A minibinder against bacterial 2-C-methyl-D-erythritol 2,4-cyclodiphosphate synthase

The starting design was a 76-residue minibinder that laid its second and third helices across a sheet of the bacterial enzyme 2-C-methyl-D-erythritol 2,4-cyclodiphosphate synthase. All structures and binding effects described here were computed, and none was measured.

Target sequence: MVKGKHDNIKITRKEDLPGETVVGNGFDVHRLVEGRKLILCGVEIPYDLGLFGHSDADVAAHALMDSILGAMGMGDIGRHFPDNDDNYKNADSMKLLASVKEMADYQRIVNVDITIVAEKPKLMNYIDDMETNIAKALDISEDSVNIKATTTEGLGFIGNKEGIAALATCTIIK

Starting binder sequence: SSDFDEDDSESEQIKQIMIKIAAQFSNVLKSAGGNSEAAEELIQAILSQIERLFEALGGKFDEDDREFFMRLLRSQ

Predicted structure:
């Protein structure tokens, strides 16, 4: 049996060729307010409140963009899509994510892992569509995208339904 | 223990939630490409996110908490 998680060197394959493995992380928080749509990973979710921000305030997409930019040493979303640039007002975060894909000069994304932390609404019925949108924007397999939702069981501003947080990691071959 | 119960009830509740959140990374930690250096980078990235969320929820993330979560993530 070969050693390790399929990194056995007796096989000369593409994954044995050069490329530095790097990890990125992103963390974002947005307040829930009246008068906004709730959009998460490009999916509009029926709810009385939505997320506050200059773009569509897609907190999960923003955390993911920060993770990709961070892994590649390119700063964060604000550096590339400033709030004072009217070209990005009300911008569709799935299009911004596709732009990050084009700007980052990586060989491939190994995986994307997103945790959405929200008390309400329930997100289970929307996860598959979220994964499809992320995979499409990044041009990767849906099997490389994992999106999860959890609550804080009533704790803090998230548990009081005052905001939503998102945590993202990505593993990239540069 | 009992010495920490009176003022630490909310912090303990936060810790229990963060243990649940940390567990959500088990599959990505297992699949870190078989590269121990990349796996350690991922652990540090997740630990940083745990700390940020812990504090955003009103908790005080100290060195004992950091050591606890680091060991938890490495045991995945």
């Amino acid at each position: 049996m070969v050693k390790g998680k399929h990194d056995n060197i007796k096989i000369t394959r593409k994954e044995d060729l050069p490329g530095e493995t790097v990890v990125g992380n992103g963390f974002d928080v947005h307040r829930l307010v009246e008068g906004r749509k709730l959009i998460l990973c490009g999916v509009e979710i029926p709810y009385d409140l939505g997320l506050f921000g200059h773009s569509d305030a897609d907190v999960a997409a923003h955390a993911l963009m920060d993770s990709i930019l961070g892994a590649m040493g390119m700063g964060d979303i604000g550096r590339h899509f400033p709030d004072n640039d009217d070209n990005y007002k009300n911008a569709d975060s799935m299009k911004l994510l596709a732009s990050v894909k084009e700007m980052a000069d990586y060989q491939r994304i190994v995986n994307v892992d997103i945790t959405i932390v929200a008390e309400k609404p329930k997100l289970m019925n929307y996860i598959d569509d979220m994964e499809t949108n992320i995979a499409k924007a990044l041009d990767i397999s849906e099997d490389s995208v994992n999106i999860k939702a959890t609550t804080t069981e009533g704790l803090g501003f998230i548990g009081n339904k005052e905001g939503i947080a998102a945590l993202a990691t990505c593993t990239i071959i540069k | 223990s009992s010495d920490f119960d009176e003022d630490d009830s909310e912090s303990e509740q936060i810790k229990q939630i963060m243990i649940k959140i940390a567990a959500q990374f088990s599959n990505v930690l297992k699949s870190a490409g078989g590269n121990s250096e990349a796996a350690e980078e991922l652990i540090q990235a997740i630990l940083s996110q745990i700390e940020r969320l812990f504090e955003a929820l009103g908790g005080k993330f100290d060195e004992d908490d950091r050591e606890f979560f680091m060991r938890l993530l490495r045991s995945q």

Binder helix 2 ran from the target's loop at Thr152 and Glu153 across Thr150 and Lys148 to Asp113. Helix 3 followed the target strand bearing Thr21, Val23, Asn25 and Phe27, and also reached Leu167, Thr169 and Ile158. Each trial changed the best design so far, called the parent.

Trial 1. Lysine 20, in helix 2, was changed to histidine. The lysine had formed a salt bridge with the target's Glu153. The change produced much weaker predicted binding. His20 packed against the target's Thr150 and hydrogen-bonded to it, but the salt bridge was gone. A shorter, mostly uncharged side chain was probably a poor partner for the glutamate.

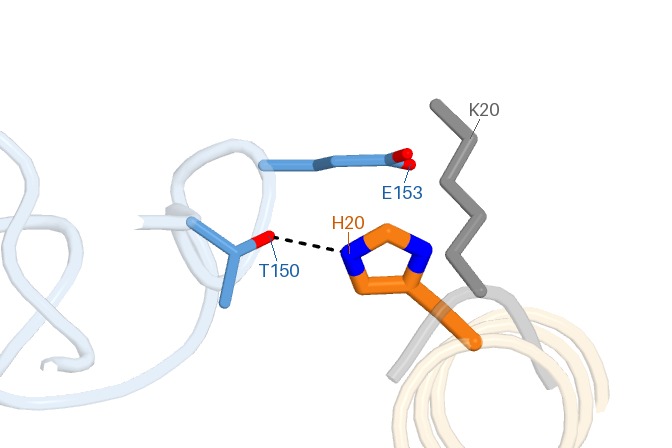
Lysine 20 to histidine, with the old side chain in gray, the new one in orange and the target's Thr150 and Glu153 in blue. Only one of the repeated predictions is pictured each time, with dashes for its possible hydrogen bonds; the description keeps to bonds found in a majority of the models.

Trial 2. Isoleucine 17, in helix 2, was changed to leucine. It had rested on the target's Thr152 and Glu153. The variant's engagement with the target was predicted to intensify, and it became the parent. Leu17 touched only Thr152. The binder's Lys20 gained a hydrogen bond to Thr151, Gln24 reached Thr115, and Gln49 traded its bond with the Gly26 backbone for one with Thr169, while Ile21 left Thr150. Moving the side chain's branch away from the backbone may have let the helices settle better.

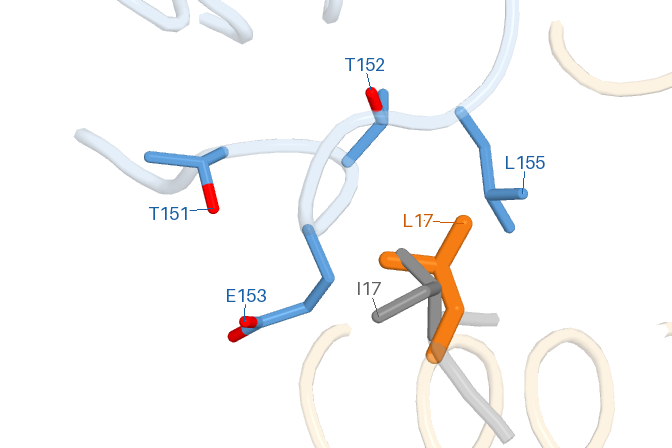
Isoleucine 17 to leucine, with target residues Thr151, Thr152, Glu153 and Leu155.

Trial 3. Glutamine 13, which lay in helix 2 against the target's Leu155, was changed to arginine. Once this change was made, the modelled interaction was undermined. Arg13 still touched Leu155 but formed no salt bridge. Gln49 regained Gly26, whereas Lys20 lost its bond to Thr151, and Gln24 lost both Thr115 and a backbone hydrogen bond with the target's Lys148. The larger, charged residue may have unsettled helix 2.

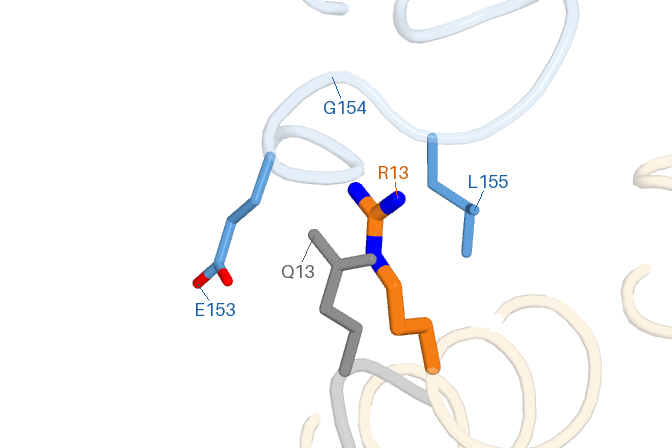
Glutamine 13 to arginine, with target residues Glu153, Gly154 and Leu155.

Trial 4. Arginine 52, in helix 3, was changed to lysine. It had packed against the target's Phe27. The result was weaker predicted binding. Lys52 kept that contact, and Ile21 and Gln49 regained Thr150 and Gly26, respectively, but Lys20 and Gln24 suffered the same losses as in trial 3. In this parent, arginine's flat guanidinium group may have helped steady the binder over the aromatic ring.

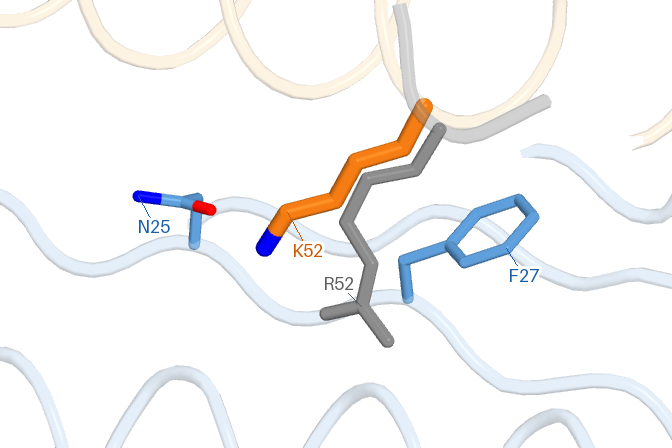
Arginine 52 to lysine, with target residues Asn25 and Phe27.

Trial 5. Alanine 45, which sat in helix 3 against the target's Asn25, was changed to glutamate. Engagement with the target was predicted to fade sharply. Glu45 added a hydrogen bond to Asn25, while Gln49 lost its bond to Thr169. The new bond probably could not repay the cost of fitting a large, charged group where a methyl had been.

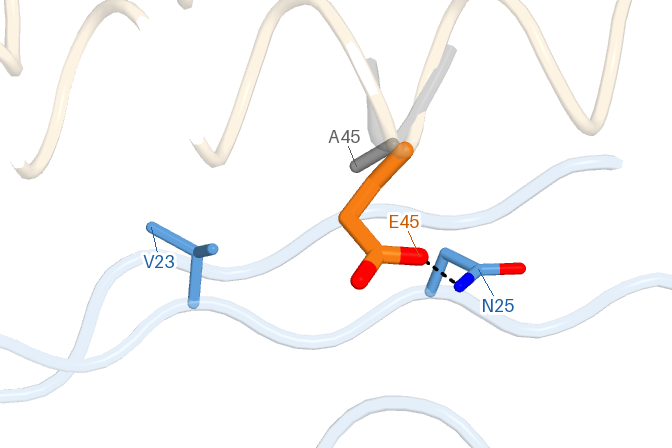
Alanine 45 to glutamate, with target residues Val23 and Asn25.

Trial 6. Leucine 57, in helix 3, was changed to phenylalanine. The leucine had nestled against the target's Thr152, Phe157 and Ile158. With this change, the computed interaction was greatly weakened. The ring kept Thr152 and Ile158 but touched Leu155 and Gly156 in place of Phe157. Gln24 left Thr115, and Gln49 switched from Thr169 back to Gly26. The ring was probably too bulky for the leucine's niche.

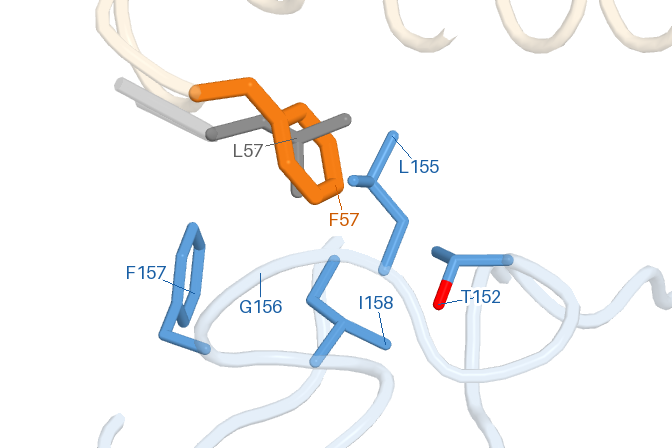
Leucine 57 to phenylalanine, with target residues Thr152 and Leu155 through Ile158.

Trial 7. Lysine 20 was again changed to histidine, now in the Leu17 parent, where it bonded to the target's Thr151 as well as packing and pairing with Glu153. The change gave far weaker predicted binding. No reliable bound structure emerged, so the histidine's contacts could not be assigned. As in trial 1, the loss of reach and charge was the likely cause.

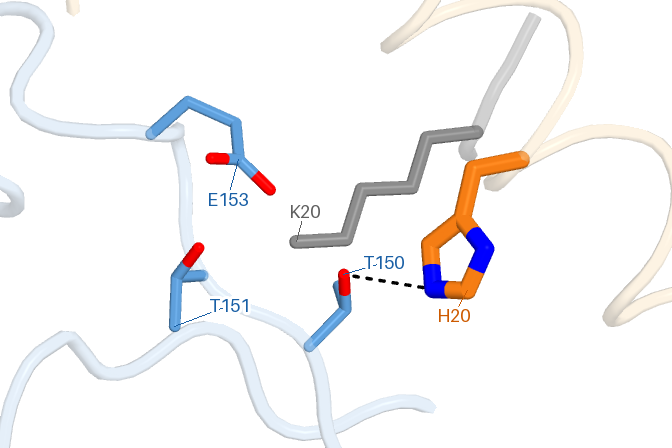
Lysine 20 to histidine, with target residues Thr150, Thr151 and Glu153.

Trial 8. Leucine 53, which lay in helix 3 against the target's Phe27, was changed to glutamine. The variant's hold on the target was predicted to fall steeply, and it could not be placed with confidence. A polar amide would plausibly be a poor substitute for leucine beside an aromatic ring.

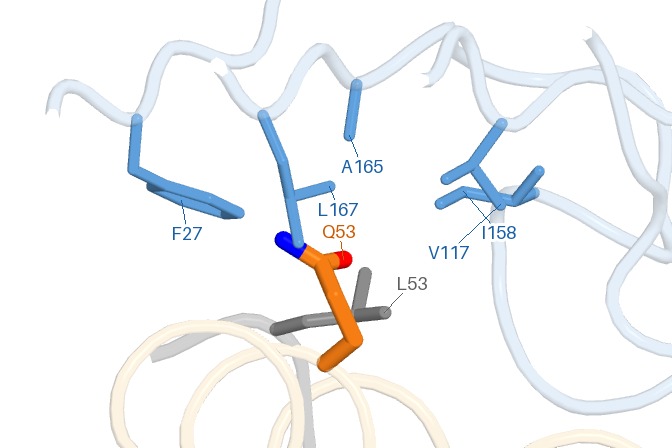
Leucine 53 to glutamine, overlaid on the parent's pose, with target residues Phe27, Val117, Ile158, Ala165 and Leu167.

Trial 9. Arginine 52, the binder's other contact with the target's Phe27, was changed to valine. Once valine was in place, the predicted interaction was weakened. Val52 still touched Phe27, and Gln49 exchanged Thr169 for the Gly26 backbone. A short, branched side chain may have covered the ring less well, and valine also tends to be less favorable in a helix.

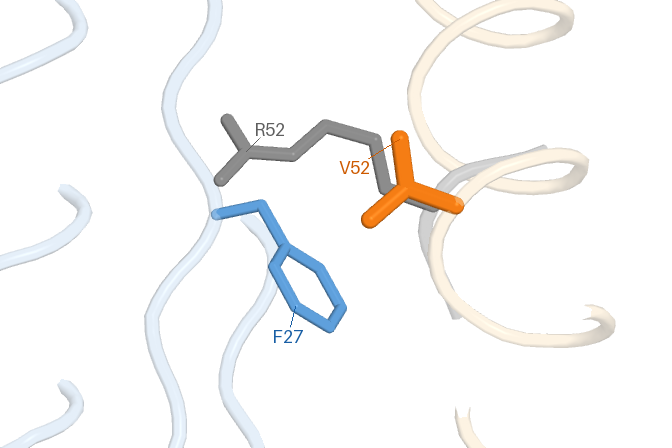
Arginine 52 to valine, with target residue Phe27.

Trial 10. Isoleucine 21, in helix 2, was changed to valine. In this parent it had no persistent contact with the target. The change produced much weaker computed binding. Val21 only grazed the target's Thr150. Lys20 lost Thr151, Gln24 lost Thr115, and Gln49 moved from Thr169 to Gly26. Direct contacts at position 21 did not explain so large an effect, though the isoleucine may have supported the binder's own packing.

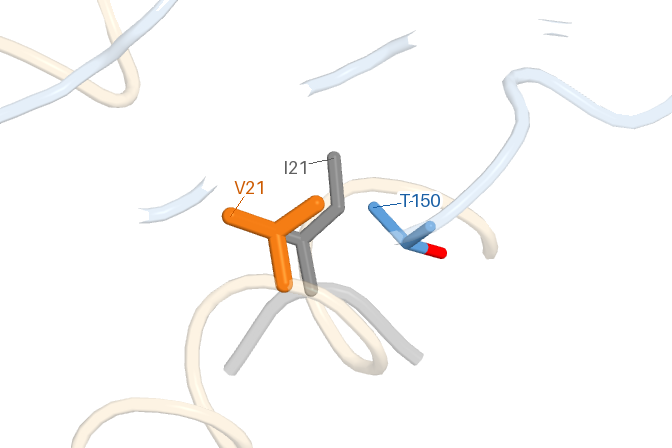
Isoleucine 21 to valine, with target residue Thr150.

Trial 11. Leucine 53, packed against the target's Phe27, was changed to arginine. Engagement was predicted to fall off markedly, and the binder's position on the target was left uncertain. Together with trial 8, this suggested that the site needed a nonpolar side chain and tolerated polar groups poorly, whether charged or neutral.

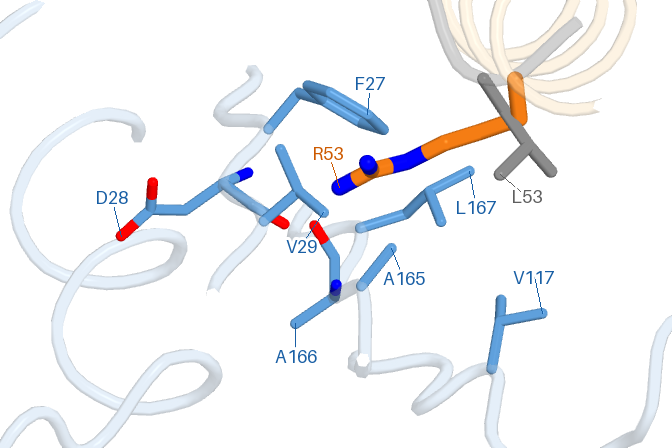
Leucine 53 to arginine, overlaid on the parent's pose, with target residues including Phe27, Val117, Ala165 and Leu167.

Trial 12. Lysine 20, the partner of the target's Thr151 and Glu153, was changed to threonine. After this change, the modelled interaction was severely undermined. Thr20 reached neither residue and only brushed Thr150, and Gln49 lost its bond to Thr169. Like histidine, threonine apparently lacked the length and positive charge needed to hold the loop.

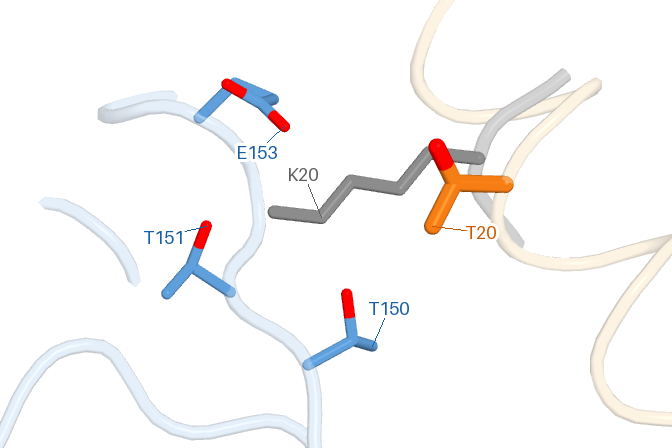
Lysine 20 to threonine, with target residues Thr150, Thr151 and Glu153.

Trial 13. Valine 28, which rested in helix 2 on the target's Asp113, was changed to threonine. This yielded weaker predicted binding. Thr28 kept the contact and added a hydrogen bond to Asp113, and Ile21 and Gln49 regained Thr150 and Gly26, respectively. However, Lys20 lost Thr151, Gln24 lost Thr115, and the binder's Leu42 left Thr169. The new bond may have drawn the binder slightly out of its better position.

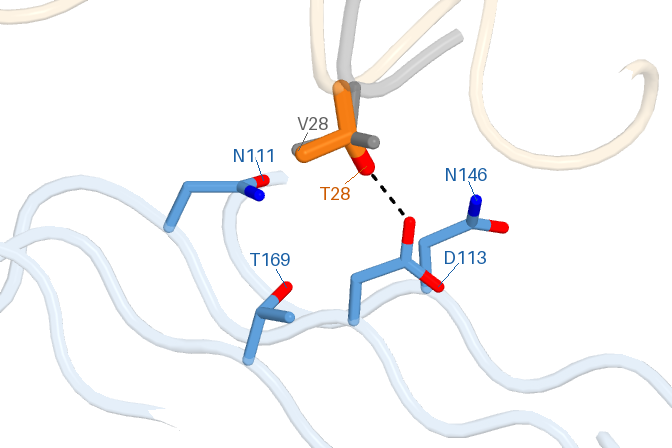
Valine 28 to threonine, with target residues Asn111, Asp113, Asn146 and Thr169.

Trial 14. Glutamine 49, in helix 3, was changed to asparagine. It had packed on the target's Asn25 and Leu167 and hydrogen-bonded to Thr169 and the Ala168 backbone. Engagement with the target was predicted to intensify greatly, and the variant became the parent. Asn49 gave up Thr169 but stayed on Leu167, bonding to Asn25 and to the backbones of both Gly26 and Ala168. The binder's Ser48 gained a hydrogen bond to Asn25, and Ile50 came to rest on Leu167. The shorter amide probably bridged the strands while letting helix 3 sit closer.

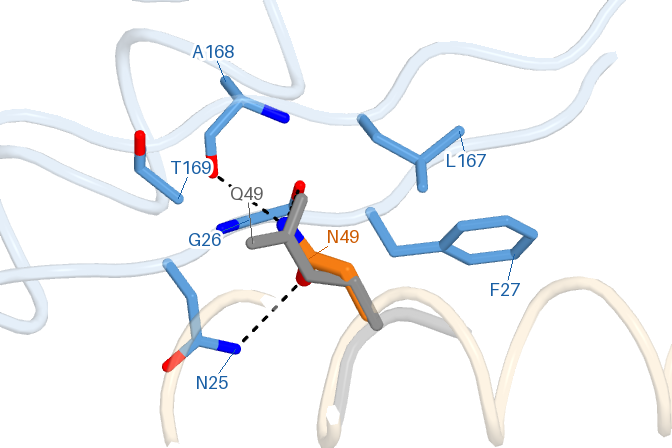
Glutamine 49 to asparagine, with target residues Asn25 through Phe27 and Leu167 through Thr169.

Trial 15. Arginine 52, still against the target's Phe27, was changed to lysine in the Asn49 parent. With this change, the predicted interaction was essentially preserved, and the parent was retained. Lys52 packed on Phe27, and no other contacts shifted. The contrast with trial 4 suggested that a better anchored helix 3 depended less on the arginine.

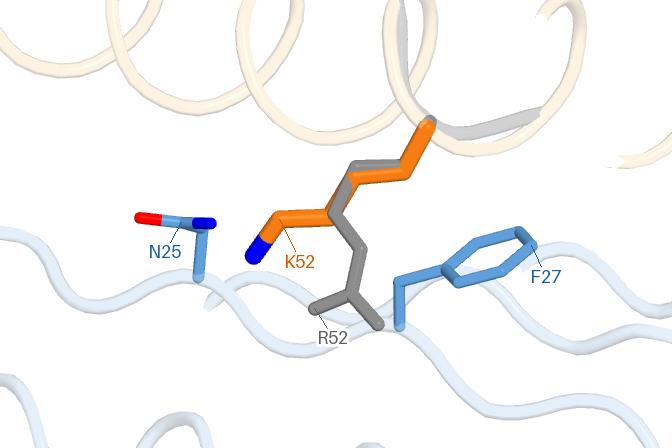
Arginine 52 to lysine, with target residues Asn25 and Phe27.

The best design was that of trial 14, which carried isoleucine 17 to leucine and glutamine 49 to asparagine. Its interface was modelled with confidence, and its predicted binding was far stronger than that of the starting design.

Final binder sequence: SSDFDEDDSESEQIKQLMIKIAAQFSNVLKSAGGNSEAAEELIQAILSNIERLFEALGGKFDEDDREFFMRLLRSQ

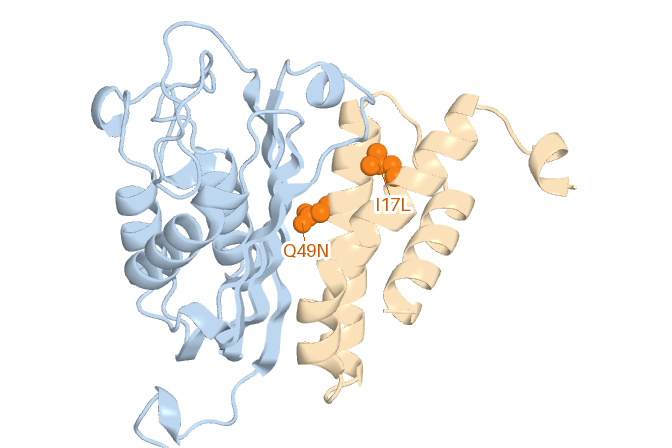
The final complex, with the target in pale blue, the binder in pale orange and the changed side chains, Leu17 and Asn49, as orange spheres.

For this target, the predictions favored a short amide at binder position 49, bonded to the target's Asn25 and the Gly26 and Ala168 backbones. They also favored a long, positive side chain at 20 for Glu153, and leucines at 17 against Thr152, at 53 against Phe27 and at 57 against Thr152, Phe157 and Ile158. Arginine was the safest choice at 52, although lysine matched it once Asn49 was present. Gln13, Ile21, Val28 and Ala45 each fared better than the replacement tried. The predictions disfavored polar groups at 53, an aromatic ring at 57 and shorter residues at 20 or 21, as well as hydrogen bonds added at 28 or 45 at the expense of contacts elsewhere.